Client: A phenylalanine sits on a helix of my target, a fungal trafficking protein particle complex subunit, with histidines and acidic residues nearby. How should a 93-residue minibinder meet that surface?

Target: MSSYYFAIVGATDNPIYETEIIPSSRSSALVDSNRQRDEHKHLNQFIIHAALDVVEEYQWNTTAMYLKSIDRFNEFYVSCFVTAGNVKFMLLHDQKSEDSIKQFFTEVYELYVKILMNPFYEKNSTITNPSFDNRIKLAARRFL

Starting binder: MSEEEEEEEFEEMLEEIFEELKKLRKYFRKKLREYIDSEDLSHEFKEILKILWKIYTEYRKVRRKFRGPLSKRIPEEFREFLEEFIEFFKERQ

Folding the sequences together gives this model.
């Protein structure tokens, strides 16, 4: 896998935010990313949504928001962080360390809470704010 | 509508979802056997994944409200189908 996939999924399984994340250790490989990206985008989306069934089985068995790696599809792993409002942060990766992922999700949560504090933001709606998108990608470069 | 009538309606919805899923999976396997052109085949599989995602989201809407025998079998079918897709893409680089 040449990139990670990150999504924020609402309480009704609606996509609030999604992006491809290129890990720093793999970001300089230019040749092989063009043709595979479009084919993998649909698989990444489906893997994330298929993992929601597993998240629902785990989230009620713990009080922790960070659920760690909750699903696996061959060499791909899905890690999850669930907010009190039942919004899920989902990361598809190839066995990145739990500390790195937890730090990333914690940073994302702080950014997400700031979005929720905006009185003009409709709860569970798509986040299209370019500043949010930039901050997510910076957090990914820092921790992943 | 009574609780019993509502549960019967949800069960019928899950049966319809399961049948659509099985039909789509048969269609996918048919396309794998027919192998026509790698570009045409790749486009067809993207369309199949879009449909599969729509079916899965409809299943999820029902599952949030109702649990029955198919609530366990449907996700097993989705996982098997997804694994077939992953196997196919591994062979293509």
């Amino acid at each position: 896998m040449s990139s990670y996939y990150f999504a924020i999924v609402g309480a009704t399984d609606n996509p609030i935010y999604e992006t491809e994340i290129i890990p720093s250790s793999r970001s300089s490989a230019l040749v092989d990313s063009n043709r595979q990206r479009d084919e993998h985008k649909h698989l990444n989306q489906f893997i994330i949504h298929a993992a929601l069934d597993v998240v629902e089985e785990y989230q009620w068995n713990t009080t922790a928001m960070y659920l760690k790696s909750i699903d696996r599809f061959n060499e791909f792993y899905v890690s999850c962080f669930v907010t009190a409002g039942n919004v899920k942060f989902m990361l598809l990766h190839d066995q990145k360390s739990e500390d790195s992922i937890k730090q990333f999700f914690t940073e994302v949560y702080e950014l997400y809470v700031k979005i929720l504090m905006n009185p003009f933001y409709e709860k569970n709606s798509t986040i299209t704010n370019p500043s949010f998108d930039n901050r997510i990608k910076l957090a990914a470069r820092r921790f992943l | 509508m009574s609780e019993e009538e509502e549960e019967e309606e949800f069960e019928e919805m899950l049966e319809e979802i399961f049948e659509e899923l099985k039909k789509l999976r048969k269609y996918f396997r048919k396309k794998l056997r027919e192998y026509i052109d790698s570009e045409d085949l790749s486009h067809e599989f993207k369309e199949i994944l879009k449909i599969l995602w729509k079916i899965y989201t409809e299943y999820r809407k029902v599952r949030r409200k109702f649990r029955g025998p198919l609530s366990k079998r449907i996700p097993e079918e989705f996982r098997e189908f997804l694994e077939e897709f992953i196997e196919f893409f591994k062979e293509r680089q």

Consultant: The binder's second and third helices lie against it. Every structure and change in binding here comes from computer prediction, without laboratory measurement. We compare each variant with the parent, the best design so far.

Client: Binder L52, in helix 2, rests on that phenylalanine, target F46. Is L52V predicted to bind worse?

Consultant: No, they're comparable, so the parent stays. Valine still reaches F46, suggesting a smaller hydrophobic group suffices.

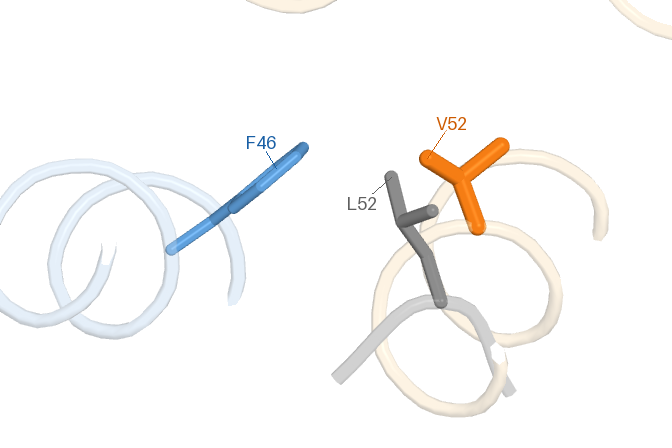
L52V beside target F46, with the old side chain gray, the new one orange and target residues blue. Throughout, dashed lines are the polar contacts of just the one model drawn; some don't hold up in repeat predictions, and the text doesn't count them.

Client: Nearby Y56 lies against target F46, H49 and A50, hydrogen bonding to D53 and the H49 backbone. Does Y56H retain, exceed or fall short of the parent's predicted binding?

Consultant: It exceeds it and becomes the parent. Histidine keeps those neighbors and hydrogen bonds to H49 and D53. Its compact polar ring may fit better between hydrophobic and charged surfaces.

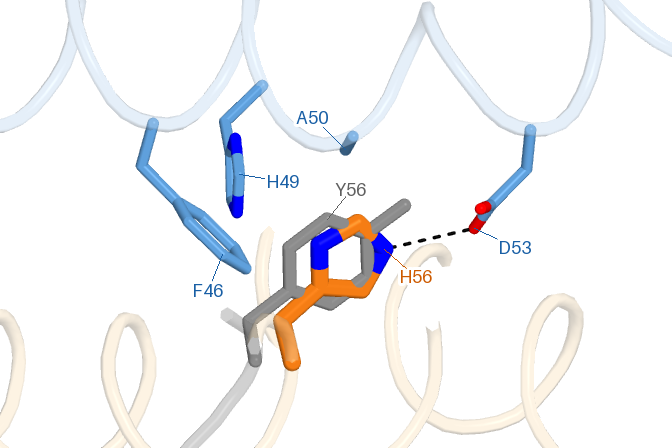
Y56H with target F46, H49, A50 and D53.

Client: K46, in helix 2, pairs with target D38 and touches H42. L82, in helix 3, nestles against target F46, I47 and F73. What do K46Y and L82E do?

Consultant: They weaken predicted binding greatly, so we drop them. No reliable bound arrangement emerges. Burying glutamate in a hydrophobic patch is a plausible cause, though the tyrosine could contribute.

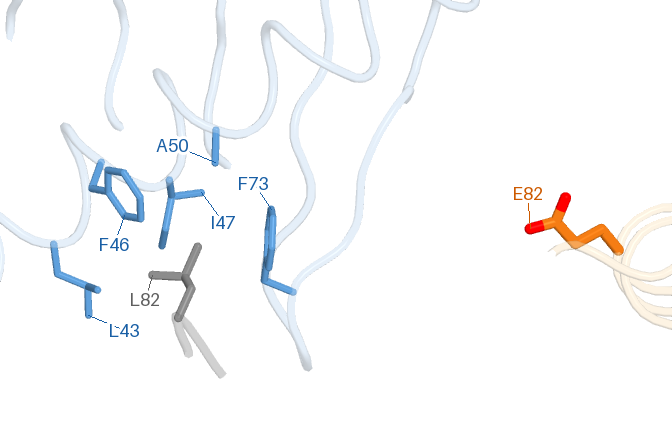
L82E laid onto the parent's pose, with target L43, F46, I47, A50 and F73.

Client: W53 contacts target Q45, F46 and H49, while E83 grazes F73. Would W53F with E83Q strengthen the modelled grip?

Consultant: Yes, and this becomes the parent. The smaller ring keeps F46 and H49, and glutamine hydrogen bonds to target N74. Either replacement could be responsible.

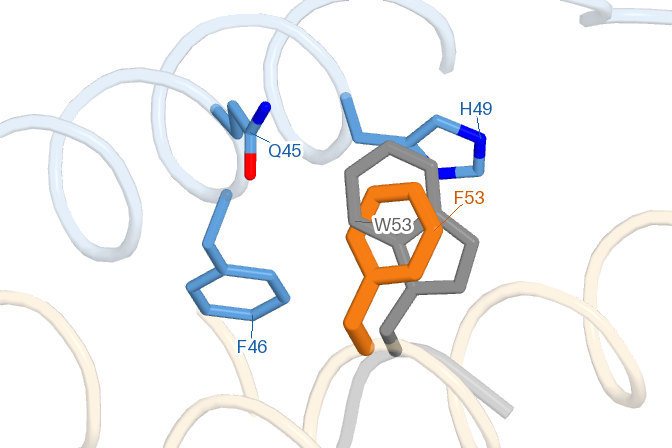
W53F with target Q45, F46 and H49.

Client: Binder E39, in a loop, skims target R35. In helix 3, E87 brushes target N74, and K90 forms a salt bridge with E75. Do E39D, E87N and K90Q weaken or strengthen the predicted association?

Consultant: They strengthen it, and all carry forward. D39 pairs with R35, N87 hydrogen bonds to N74, and Q90 to N74 and E75. Amides can both donate and accept hydrogen bonds, which may suit this target loop, but the credit can't be divided.

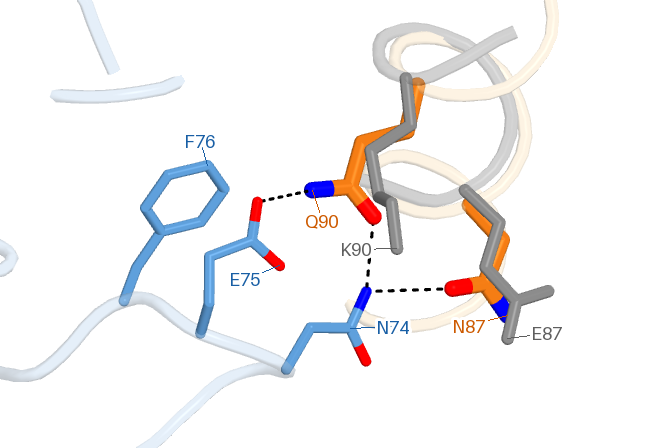
K90Q and E87N with target N74, E75 and F76.

Client: Binder D39 now holds target R35, and F53 meets Q45, F46 and H49. After D39L and F53L, is the binder expected to attach better?

Consultant: No, less well, so the parent stands. L39 loses the salt bridge, and L53 keeps F46 and H49 but not Q45. The missing charge, the missing ring or both may matter.

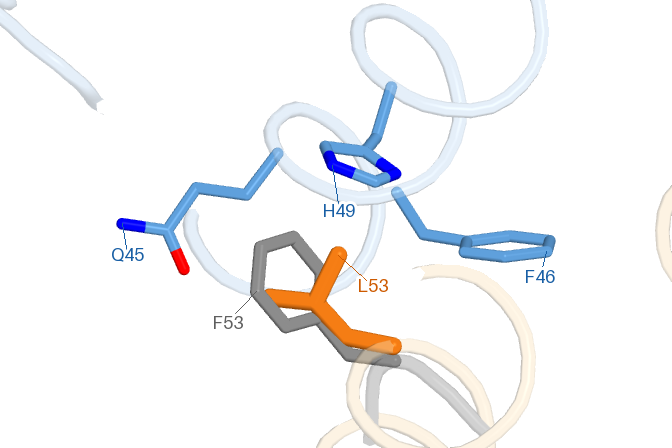
F53L with target Q45, F46 and H49.

Client: H56 touches target F46 and H49 and bonds to D53. F89 lies on target E39, H40 and L43, and terminal Q93 grazes H40. Is the H56G, F89Y, Q93Y variant predicted to bind worse?

Consultant: Yes, far worse, and we discard it. Y89 keeps its neighbors and Y93 reaches target Q36, but G56 makes no lasting contact and binder F53 loses F46. I suspect the glycine, which leaves a gap and destabilizes helices, though it isn't tested alone.

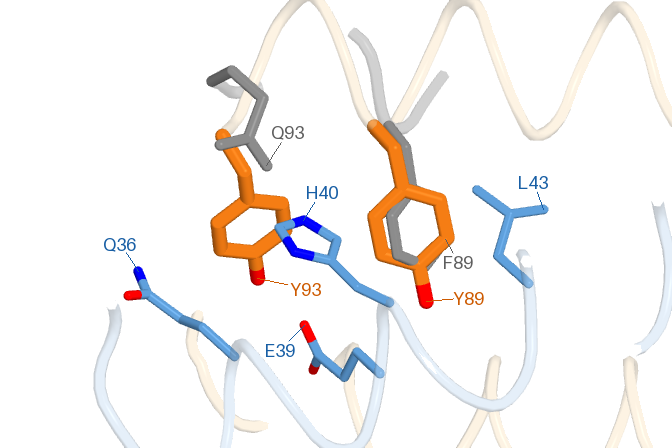
F89Y and Q93Y with target Q36, E39, H40 and L43.

Client: L52 sits on target F46, and P75, in helix 3, just reaches target D53. How does predicted binding compare with L52F and P75I?

Consultant: It's retained, and the parent stays. Both keep much the same contacts, although binder F78 loses F46. Extra bulk at 52 brings no evident benefit.

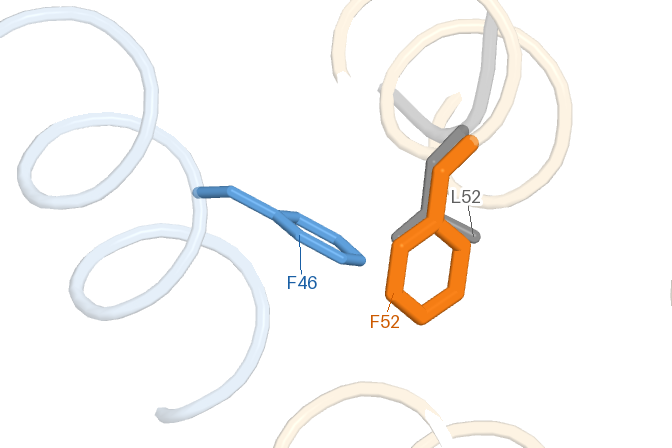
L52F beside target F46.

Client: Neither E9, in helix 1, nor I51, in helix 2, steadily touches the target. What do E9I and I51K do?

Consultant: Nothing notable; predicted binding holds steady, and we keep the parent. Both remain outside the interface, which probably explains it.

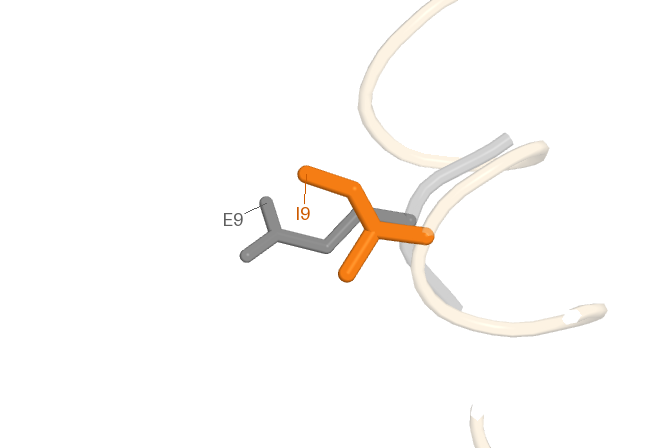
E9I, with no target residue close enough to draw.

Client: R79, in helix 3, pairs with target D71 and leans on F73, while N87 bonds to N74. Would R79N with N87H tighten the computed grip?

Consultant: No, it loosens greatly, so neither is kept. N79 loses the salt bridge and hardly reaches F73, H87 has no stable contact, and binder Q83 also loses N74. Together they seem to undo much of this edge's polar anchoring.

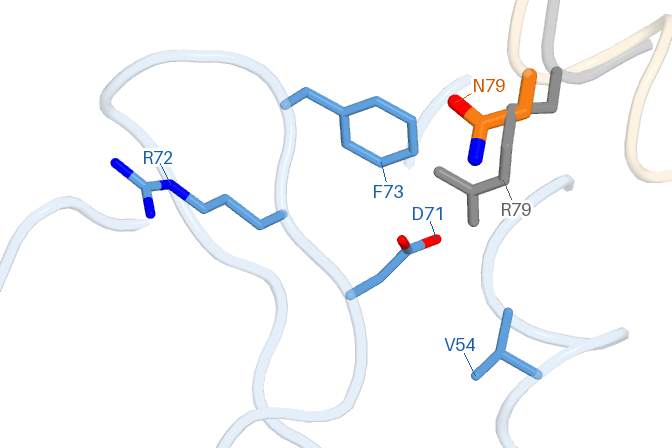
R79N with target V54, D71, R72 and F73.

Client: L49, in helix 2, fits against target H42 and L43. Does L49W weaken or strengthen the predicted association?

Consultant: It weakens it, so leucine stays. Tryptophan adds target F46, but binder K46 loses its packing against D38, and K50 loses H42. The large ring probably crowds its neighbors.

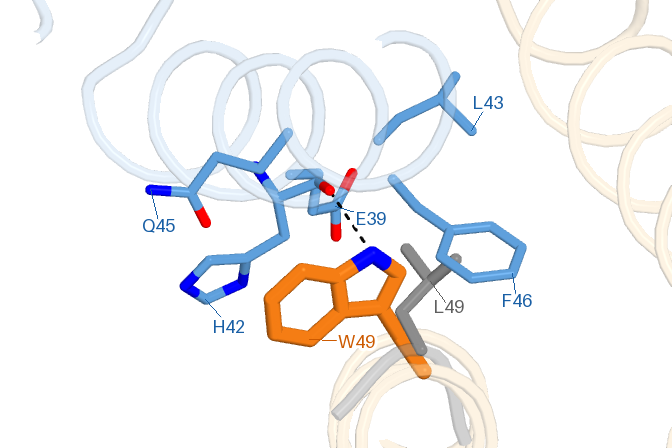
L49W with target E39, H42, L43, Q45 and F46.

Client: F78, in helix 3, also touches target F46. Is the binder expected to attach better after F78I?

Consultant: No, about as before, and the parent is unchanged. Isoleucine keeps that contact, so a ring seems unnecessary.

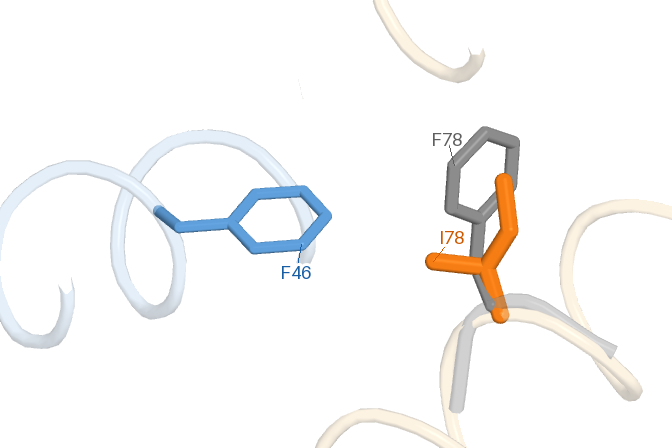
F78I beside target F46.

Client: S42, in helix 2, hydrogen bonds to target E39. Is S42G worse in predicted binding?

Consultant: No, they're comparable, and we keep the parent. Glycine only skims E39, suggesting this peripheral bond adds little.

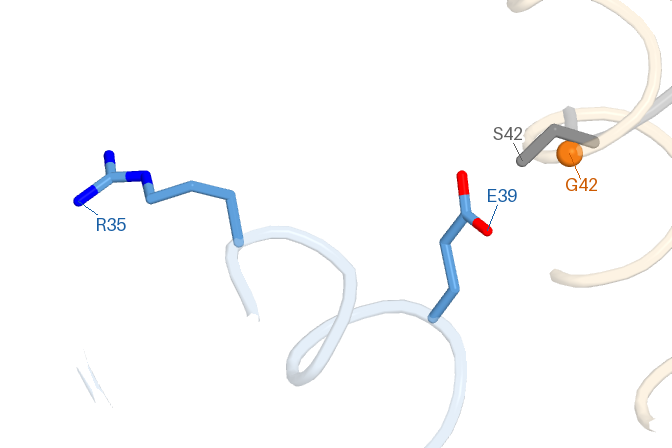
S42G with target R35 and E39.

Client: Binder K46 pairs with target D38 and rests on H42, and P75 grazes D53. Do K46L and P75L retain, exceed or fall short of the parent's predicted binding?

Consultant: They exceed it, giving a new parent. L46 lies against target E39 and H42, L75 settles against D53, and binder L49 gains F46. Closer packing may outweigh the lost salt bridge, though neither leucine is tested alone.

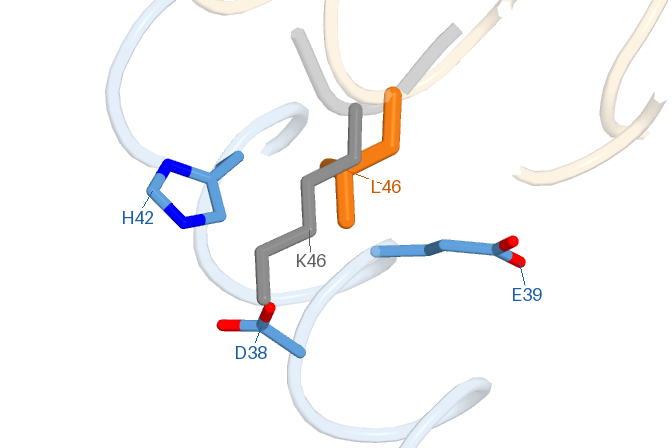
K46L with target D38, E39 and H42.

Client: In helix 2, H43 brushes target R35, and T57 has no regular partner. What do H43E and T57I do?

Consultant: Predicted binding holds steady, so the parent remains. E43 forms no salt bridge with R35, and I57 merely grazes target H49. Both seem too marginal to matter.

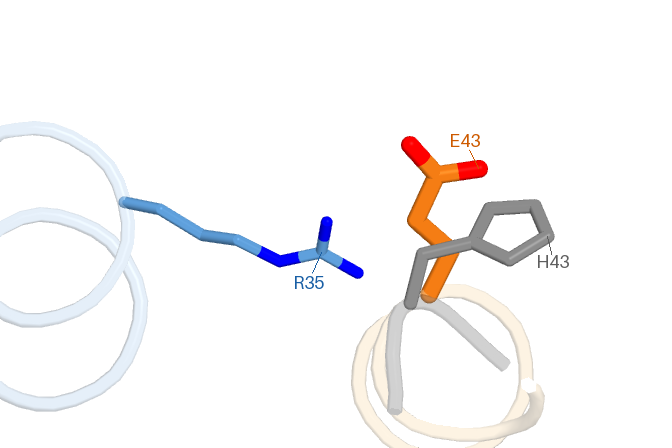
H43E beside target R35.

Client: R25, in helix 1, and R73, in helix 3, lack steady target contacts, while L52 meets F46. Would R25E, L52N and R73I strengthen the modelled grip?

Consultant: No, they weaken it sharply and are dropped. E25 and I73 stay clear of the target. N52 still touches F46, but binder L49, K50 and H56 lose target L43, H42 and F46, respectively. A polar amide may disturb this hydrophobic cluster, or the other replacements may unsettle the binder's fold.

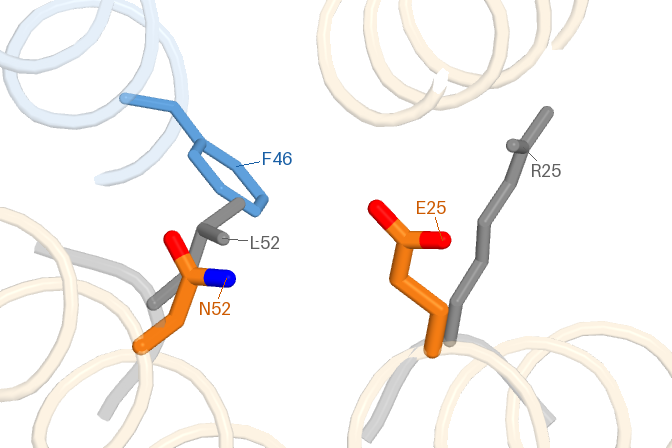
L52N and R25E with target F46, the old binder laid onto the new pose.

Client: In this parent, S42 bonds to target R35, and K65, in helix 2, has no steady contact. Do S42G and K65V weaken or strengthen the predicted association?

Consultant: Neither, so the parent stays. G42 only brushes target E39 and V65 remains uninvolved. Again the serine's bond looks dispensable.

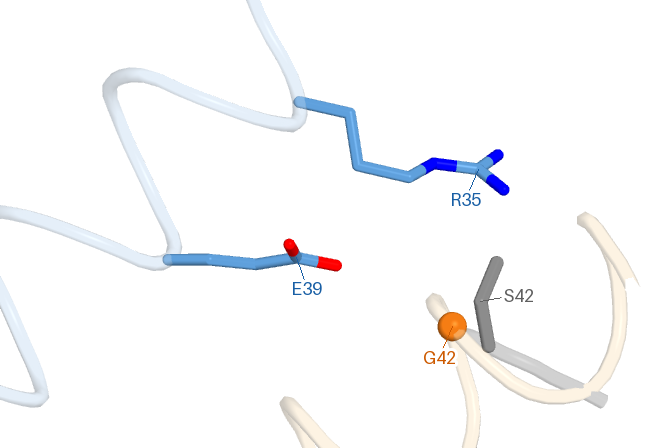
S42G with target R35 and E39.

Client: Which design is best overall?

Consultant: The current parent, carrying E39D, K46L, W53F, Y56H, P75L, E83Q, E87N and K90Q. It is predicted to bind far better than the start, with a confidently modelled interface.

Final binder: MSEEEEEEEFEEMLEEIFEELKKLRKYFRKKLREYIDSDDLSHEFLEILKILFKIHTEYRKVRRKFRGPLSKRILEEFREFLQEFINFFQERQ

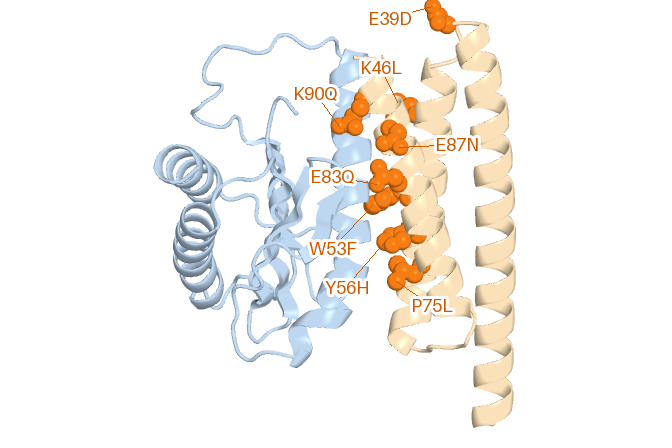
The final complex, with the target pale blue, the binder pale orange and side chains that differ from the start as orange spheres.

Client: So what does this target want?

Consultant: The predictions favor hydrophobic cover over target L43, F46, I47 and F73, supplied by binder L49, L52, F53, L82, I86 and F89, with leucines at 46 and 75 alongside. The clearest single gain is histidine at 56, spanning target F46, H49 and D53.

Around that core, they favor R79 facing target D71, and amides at 83, 87 and 90 facing N74 and E75, though these are only tested in combinations. Binder R60, R63, R64 and R67, never replaced, complement the acidic patch of target D13, D53, E56 and E57.

Positions 42 and 78 look tolerant, as does 52 among hydrophobic residues. The predictions argue against tryptophan at 49 and, less certainly because other replacements accompany them, against charge at 82, glycine at 56, asparagine at 52 and shortening R79.